Designing an antibody Fv against cytochrome c

The binder covers a surface of an alphaproteobacterial cytochrome c where hydrophobic helix faces adjoin a polar loop and a positively charged chain end.

Target sequence: MIRWLFAAALLSAIAPPASAEWTKNQRVRFVGSCIEGCQATPNLSGPGKAACPTACNCLADQGEKTMTPADFEEADKAAAKDKMTPKMDELAKHFPACARQALGR

Starting Fv: VH: EVQLVESGGGLVQPGGSLRLSCAASGYTFTDYYMHWVRQAPGKGLEWVGMIDPEDGETRFNPNFKDRFTISADTSKNTAYLQMNSLRAEDTAVYYCATFENFGITITYWGQGTLVTVSS VL: DIQMTQSPSSLSASVGDRVTITCKSSQSIKTGFPGYNLLAWYQQKPGKAPKLLIYWASNLESGVPSRFSGSGSGTDFTLTISSLQPEDFATYYCQQTFSSLLTFGQGTKVEIK

Computed backbone of the complex, before any changes:
Amino acid sequence: MIRWLFAAALLSAIAPPASAEWTKNQRVRFVGSCIEGCQATPNLSGPGKAACPTACNCLADQGEKTMTPADFEEADKAAAKDKMTPKMDELAKHFPACARQALGR
Amino acid sequence: EVQLVESGGGLVQPGGSLRLSCAASGYTFTDYYMHWVRQAPGKGLEWVGMIDPEDGETRFNPNFKDRFTISADTSKNTAYLQMNSLRAEDTAVYYCATFENFGITITYWGQGTLVTVSS
Amino acid sequence: DIQMTQSPSSLSASVGDRVTITCKSSQSIKTGFPGYNLLAWYQQKPGKAPKLLIYWASNLESGVPSRFSGSGSGTDFTLTISSLQPEDFATYYCQQTFSSLLTFGQGTKVEIK
Repeated sequence: MIRWLFAAALLSAIAPPASAEWTKNQRVRFVGSCIEGCQATPNLSGPGKAACPTACNCLADQGEKTMTPADFEEADKAAAKDKMTPKMDELAKHFPACARQALGR
Repeated sequence: EVQLVESGGGLVQPGGSLRLSCAASGYTFTDYYMHWVRQAPGKGLEWVGMIDPEDGETRFNPNFKDRFTISADTSKNTAYLQMNSLRAEDTAVYYCATFENFGITITYWGQGTLVTVSS
Repeated sequence: DIQMTQSPSSLSASVGDRVTITCKSSQSIKTGFPGYNLLAWYQQKPGKAPKLLIYWASNLESGVPSRFSGSGSGTDFTLTISSLQPEDFATYYCQQTFSSLLTFGQGTKVEIK
């Protein structure tokens, strides 16, 4: 079950940013969920667990290059139904490279 | 360069005992699990067990738990596989192996050491 | 315990052939978010230790030729060799590291036709 949910956001009259960058709230939700999932990985070593924050920020940086704030919210809604959007699925493929980088490889 | 070197293999009679060593170099020994994997002649790979060298915690394939033990000496960067009550079916090449890539995929293997249990 | 079943157990092929090997796990080996599959592929030649080819189902290990690729998710995984070379005649193993009891597939021997 994929659950990288947030507290339900209040609808705002403020339009989301026009840029490719996520809002601060979106990034915090993404990185928090990623760290939680990363550190729950079975048989993960101490250095691996310690690398999760860095690896997850690397993945978030990639996500901001390929997903708009609207793409993120679409993916978040899909995740509530245990589904992945194509863009989120493609982003997740970068995680192994981010993990290696976080370990200094 | 990461290197793993097994030693201590040889010929032993059924019911006998043997201790294998795995000398590690080129990385921080206590940061990664050390695994033992065996391969009987003409057969596939079988995981034996592992140790966390930092605290000595071990995990075993249930088939071996009562006869084999795994230990480590951090002052020598060496892991050990103690094999007791050996049987003919324990005849195999024994490898040590460790993870480097995020600590969850075996990346480095030793060359293996042959154990022959002759009936 | 998670059982890993490879198909086929052996195959014969010619240089230049496309080769496909499958590996099925008895239960999902995909983590929670970000969602990666704890499956590795190894190559082993006679008298040698296994060599890592693919990690996390689809990621090519450094120094491994690009003719090797991995795919699949959850329980169903595939190793593909797009154009078989003479040095690729070997035995191939999948492995999961999702559970505390690590398990390998039984192996697939790739032989010269």

All structures and effects on binding come from computer modelling, not from experiment. Numbering is sequential along each chain. Binder residues are marked heavy or light, and all others belong to the target. Each variant is made from, and compared with, the best design so far, called the reference.

What do heavy N101D, I104N and T107S do together with light E61Q? Heavy Asn101 hydrogen-bonds to Arg100, light Glu61 forms a salt bridge with it, heavy Ile104 rests against Thr41 and Leu44, and heavy Thr107 has no lasting contact. Computed binding goes up, and all four replacements are kept. Heavy Asn104 hydrogen-bonds to the Pro42 backbone, light Gln61 hydrogen-bonds to Arg100, and heavy Asp101 just grazes Arg100 and Arg105. Polar groups may suit these surroundings, but no single replacement can take the credit.

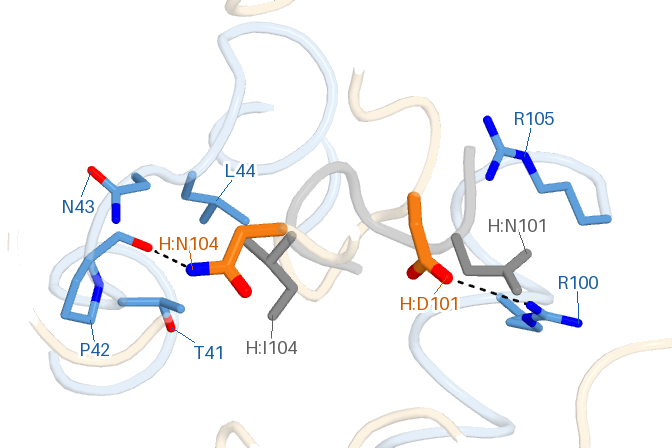
Heavy I104N and N101D near Thr41 to Leu44, Arg100 and Arg105, with old side chains gray, new ones orange and target residues blue. Dashes in these pictures mark polar contacts in a single prediction; the text goes by what most predictions agree on, which may be fewer bonds.

How does heavy N104P fare with light F33Y, P34D and S62G? Heavy Asn104 holds the Pro42 backbone, and light Ser62 skims Arg100. Light Phe33 and Pro34 cover a largely nonpolar patch of Phe30, Ser33, Cys34, Leu59, Met88 and Phe95. The variant scores far below the reference and cannot be placed reliably on the target. Burying a hydroxyl and a charge in that patch could be costly, as could constraining the heavy loop with proline.

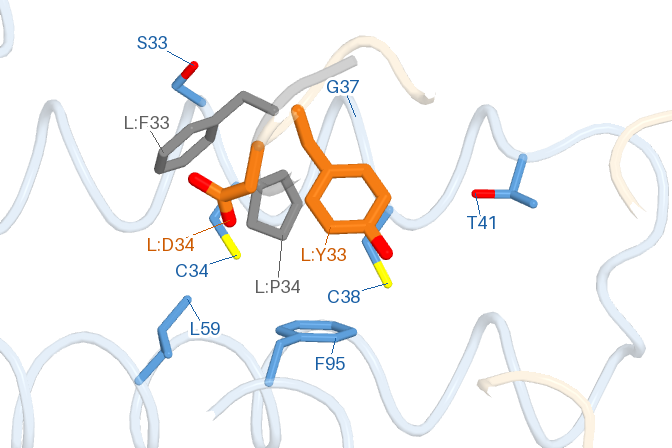
Light F33Y and P34D with Ser33, Cys34, Leu59 and Phe95.

What follows from heavy N104I and light S99G? Heavy Asn104 contacts Pro42 and Asn43, while light Ser99 bonds to Asn43 through its backbone. Computed binding is essentially unchanged, so the reference stays. Heavy Ile104 regains Thr41 and Leu44, and light Gly99 keeps the backbone bond, which needs no side chain. Nonpolar contact seems a fair exchange for a hydrogen bond at heavy 104.

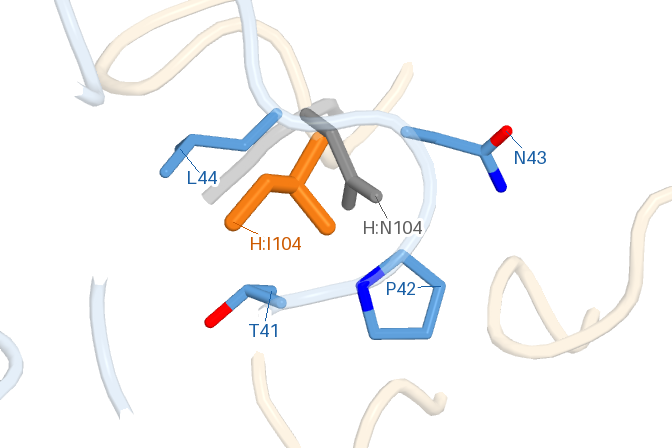
Heavy N104I beside Thr41, Pro42, Asn43 and Leu44.

What is the effect of heavy F102L with light F98Q? Heavy Phe102 sits in a pocket that includes Cys38, Gly48, Phe95, Ala99 and Leu103, whereas light Phe98 only brushes Pro42. The calculation strongly disfavors the pair and finds no dependable binding arrangement. Leucine may fill the pocket less well than a flat ring, though the light replacement could contribute.

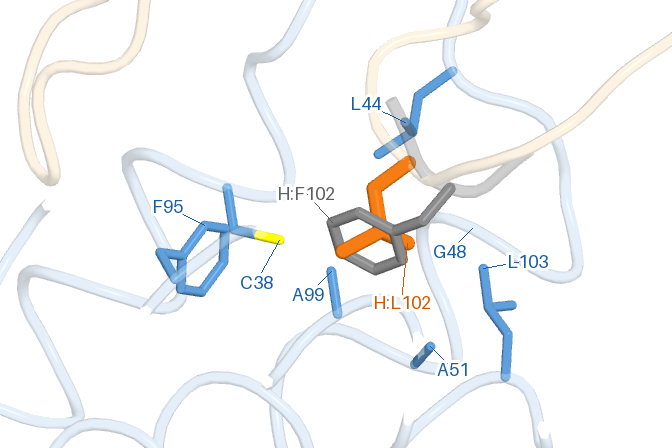
Heavy F102L among Cys38, Leu44, Gly48, Phe95, Ala99 and Leu103.

How do two tyrosines, light F33Y and W56Y, compare? Light Phe33 lies against Phe30, Ser33, Cys34 and Met88, and light Trp56 covers Phe95, Pro96 and Ala99. This variant scores far below the reference, and its position on the target is uncertain. Both variants carrying light F33Y fare this way, suggesting that the hydroxyl is unwelcome, although neither tests it alone.

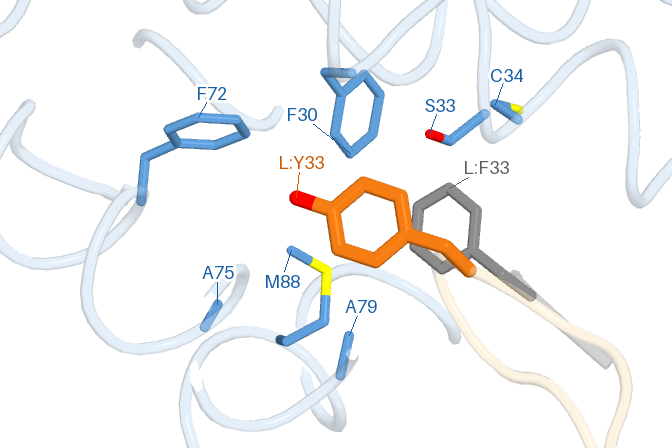
Light F33Y with Phe30, Ser33, Cys34 and Met88.

What happens with heavy D31L and F99P? Heavy Asp31 touches Pro47, and heavy Phe99 hardly reaches Asn43. The modelled interface improves, and this becomes the reference. Heavy Leu31 still meets Pro47, while heavy Pro99 has no persistent contact. Nearby, heavy Tyr32 shifts to Leu103, heavy Tyr33 moves from Asn43 to Ser45, and heavy Glu54 reaches Pro47. Leucine plausibly suits the nonpolar Pro47 ring better than a charge does, and the new proline may reshape its loop.

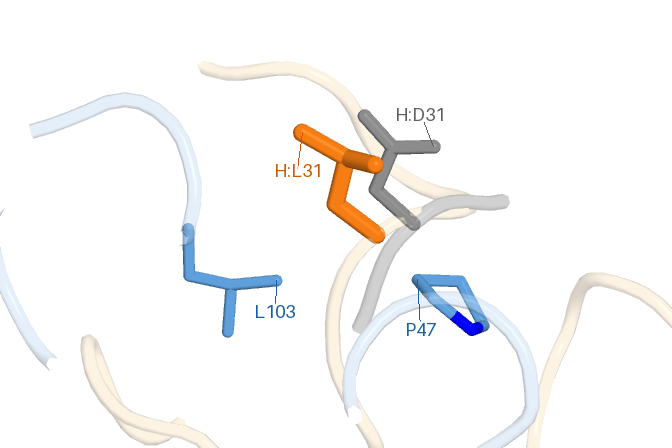
Heavy D31L near Pro47 and Leu103, with the old binder overlaid on the new pose.

Where do heavy Y33Q and light W56Y lead? Heavy Tyr33 leans on Ser45, and light Trp56 spans Phe95, Pro96 and Ala99. Computed binding goes down. Heavy Gln33 keeps Ser45 and adds a hydrogen bond to the Asn43 backbone, but light Tyr56 retains only Pro96. The new bond apparently cannot make up for the lost aromatic surface.

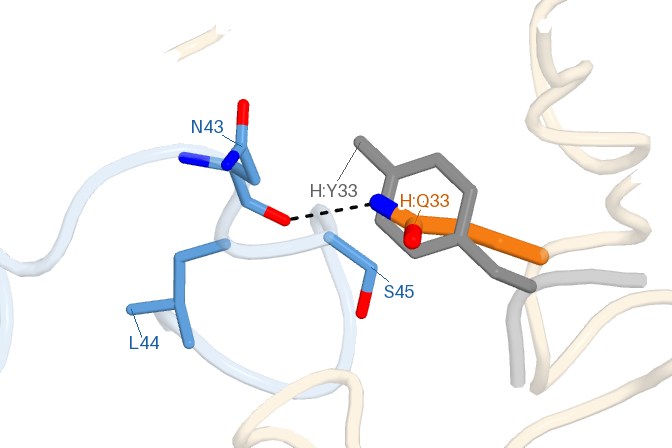
Heavy Y33Q beside Asn43, Leu44 and Ser45.

What about heavy L31F with R59G? Heavy Leu31 contacts Pro47, and heavy Arg59 hydrogen-bonds to Asn43. The pair is expected to reduce affinity. Heavy Phe31 keeps Pro47 and gains a backbone bond to Ser45, while heavy Gly59 loses touch with the target. The missing bond to Asn43 is a plausible cause.

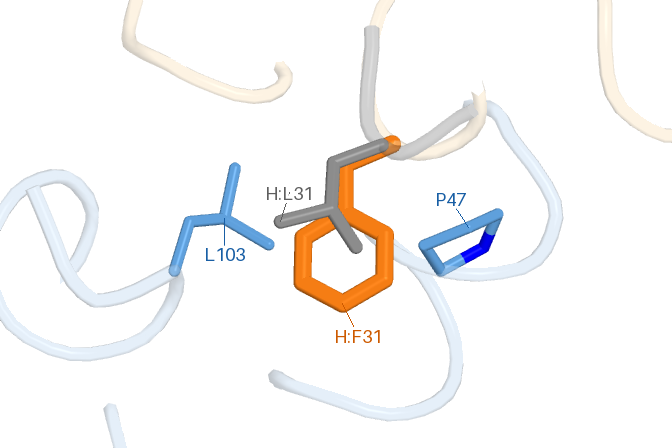
Heavy L31F with Pro47 and Leu103.

How does the interface respond to heavy Y33D and E100L? Heavy Tyr33 touches Ser45, and heavy Glu100 lies against Arg105 and forms a salt bridge with Arg100. The modelled interface deteriorates. Heavy Asp33 scarcely reaches Asn43, and heavy Leu100 makes no lasting contact. Losing both a ring and a charge pair probably outweighs a new salt bridge from heavy Asp101 to Arg105.

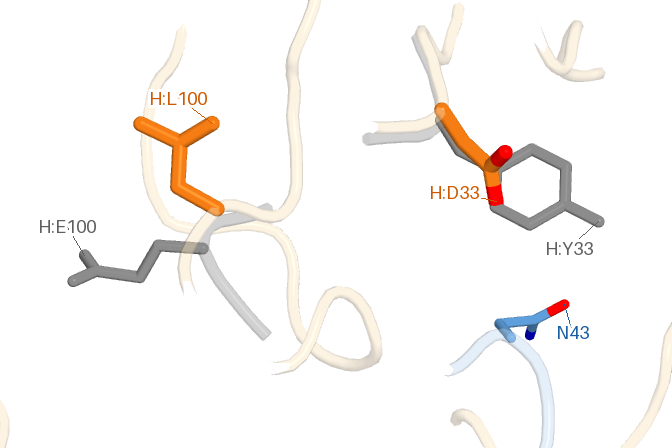
Heavy E100L and Y33D with Asn43, the old binder superimposed on the new pose.

What comes of heavy L31M and Y32E with light Y55W and S100I? Heavy Leu31 meets Pro47, and heavy Tyr32 touches Leu103 and bonds to its backbone. Light Tyr55 covers Pro96 and Arg100, and light Ser100 grazes Asn43. The variant scores below the reference. Heavy Glu32 gives up Leu103 for a salt bridge with Arg105, while the other three keep their partners. That trade may be unfavorable, but four replacements blur the cause.

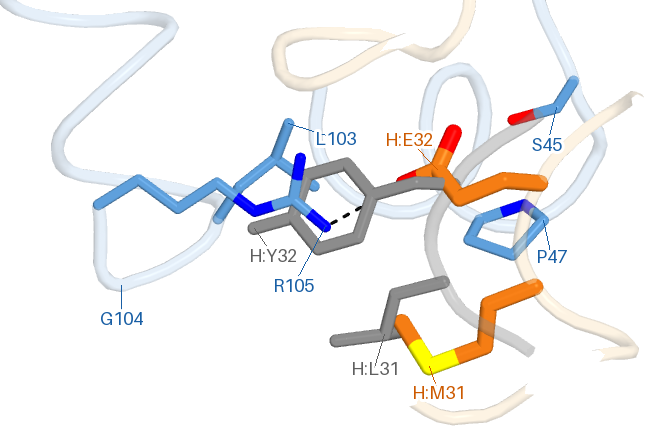
Heavy Y32E and L31M near Ser45, Pro47, Leu103 and Arg105.

What do heavy D101Y and light Y36F bring? Heavy Asp101 now forms a salt bridge with Arg100, and light Tyr36 hydrogen-bonds to Thr41 while touching Phe95. Computed binding drops sharply, leaving no trustworthy model of the complex. One replacement removes a charge and the other a hydroxyl, so either lost polar link could be responsible.

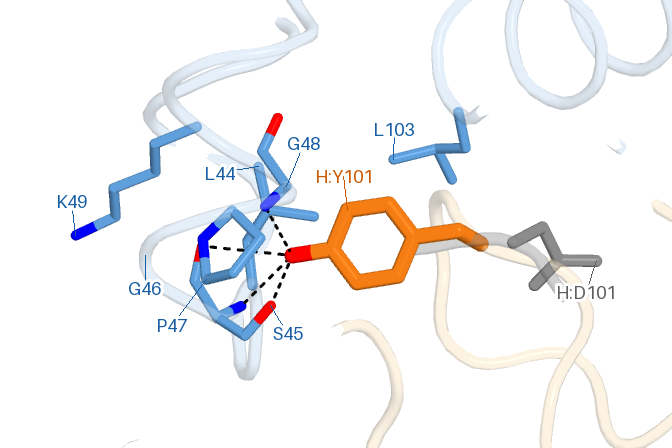
Heavy D101Y with Leu44 to Lys49 and Leu103.

What is the result of heavy T105S and I106L? Heavy Thr105 is just within reach of Arg100, and heavy Ile106 has no regular partner on the target. The calculation favors this variant, which becomes the reference. Neither new residue holds a target contact, although heavy Tyr33 gains Leu44. The contacts do not explain the result well; an effect on loop shape is possible.

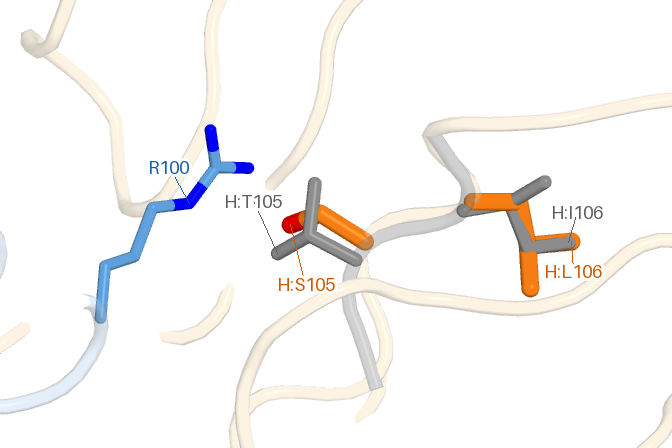
Heavy T105S and I106L with Arg100.

How do heavy Y33L, R59S and F102T perform with light L38G? Heavy Tyr33 covers Leu44 and Ser45, heavy Arg59 bonds to Asn43, heavy Phe102 fills its pocket, and light Leu38 touches Pro42. The modelled interface deteriorates greatly. Heavy Thr102 misses Cys38 and Phe95, heavy Leu33 trades Leu44 for Asn43, heavy Ser59 loses the bond, and light Gly38 loses Pro42. Smaller side chains probably leave both pocket and loop poorly covered.

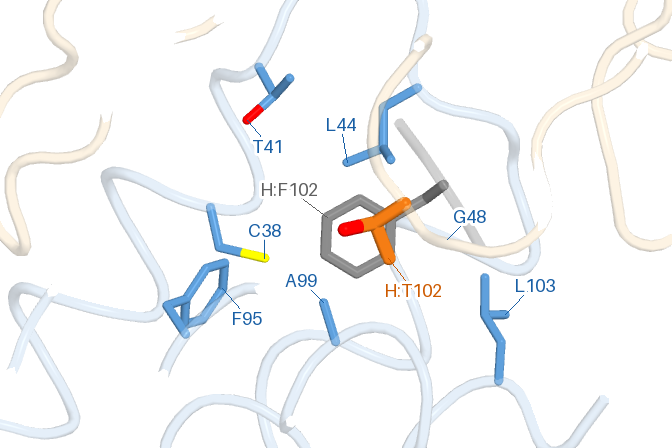
Heavy F102T among Cys38, Leu44, Gly48, Phe95, Ala99 and Leu103.

What happens when heavy Y33S and E54W join light L38H and F98N? Heavy Tyr33 contacts Leu44 and Ser45, heavy Glu54 meets Pro47, and light Leu38 and Phe98 both touch Pro42. The set is expected to reduce affinity greatly. Heavy Trp54 keeps Pro47, but heavy Ser33 loses its contacts, and light His38 and Asn98 only skim the target. The likely cost is lost nonpolar cover along the loop.

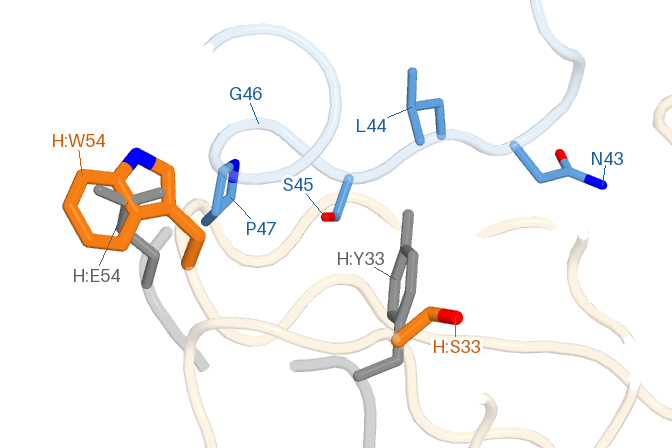
Heavy Y33S and E54W beside Asn43 to Pro47.

How does heavy F102V fare with light Y55L? Heavy Phe102 occupies the pocket, and light Tyr55 lies across Pro96 and Arg100. The variant scores far below the reference. Heavy Val102 no longer reaches Cys38, Phe95 or Leu103, light Leu55 keeps only glancing contacts, and heavy Asp101 loses its salt bridge with Arg100. Both sites seem to suit a broad ring, though their effects cannot be separated.

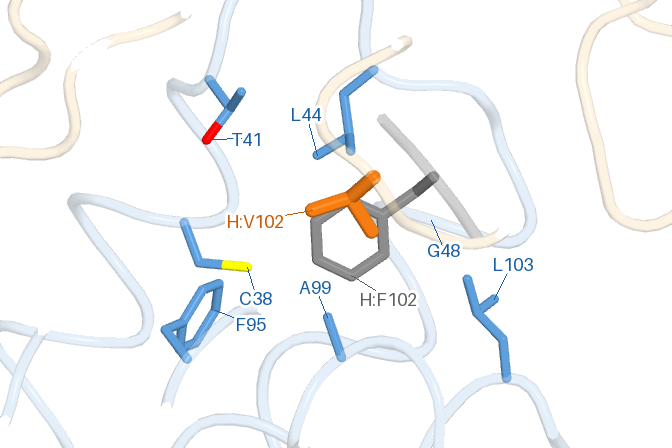
Heavy F102V among Cys38, Leu44, Gly48, Phe95, Ala99 and Leu103.

The best design carries heavy D31L, F99P, N101D, I104N, T105S, I106L and T107S with light E61Q. Its computed binding is far above that of the start, and its interface is modelled with confidence.

Final Fv: VH: EVQLVESGGGLVQPGGSLRLSCAASGYTFTLYYMHWVRQAPGKGLEWVGMIDPEDGETRFNPNFKDRFTISADTSKNTAYLQMNSLRAEDTAVYYCATPEDFGNSLSYWGQGTLVTVSS VL: DIQMTQSPSSLSASVGDRVTITCKSSQSIKTGFPGYNLLAWYQQKPGKAPKLLIYWASNLQSGVPSRFSGSGSGTDFTLTISSLQPEDFATYYCQQTFSSLLTFGQGTKVEIK

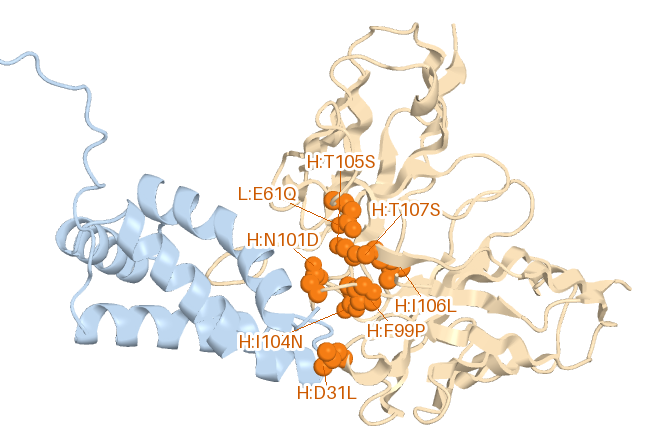
The final complex, with the target pale blue, the binder pale orange and side chains that differ from the start as orange spheres.

The predictions favor aromatic cover of this target's hydrophobic surfaces: phenylalanine at heavy 102 in the pocket between Cys38 and Leu103, phenylalanine at light 33 beside light Pro34 over Cys34, and light Tyr55 and Trp56 over Pro96. Along the loop from Thr41 to Pro47, they favor contact from heavy Leu31 and Tyr33 and light Leu38 and Phe98, with hydrogen bonds from light Tyr36 and heavy Arg59. Acidic residues at heavy 100 and 101 suit Arg100, and heavy Tyr32 suits Leu103. Heavy 104 appears to accept asparagine or isoleucine.

The modelling argues against shrinking heavy Phe102 or Tyr33, adding polar groups at light 33 and 34, and removing the partners of Thr41, Asn43 or Arg100 without a substitute. Because every variant combines replacements, these preferences for individual positions remain inferences.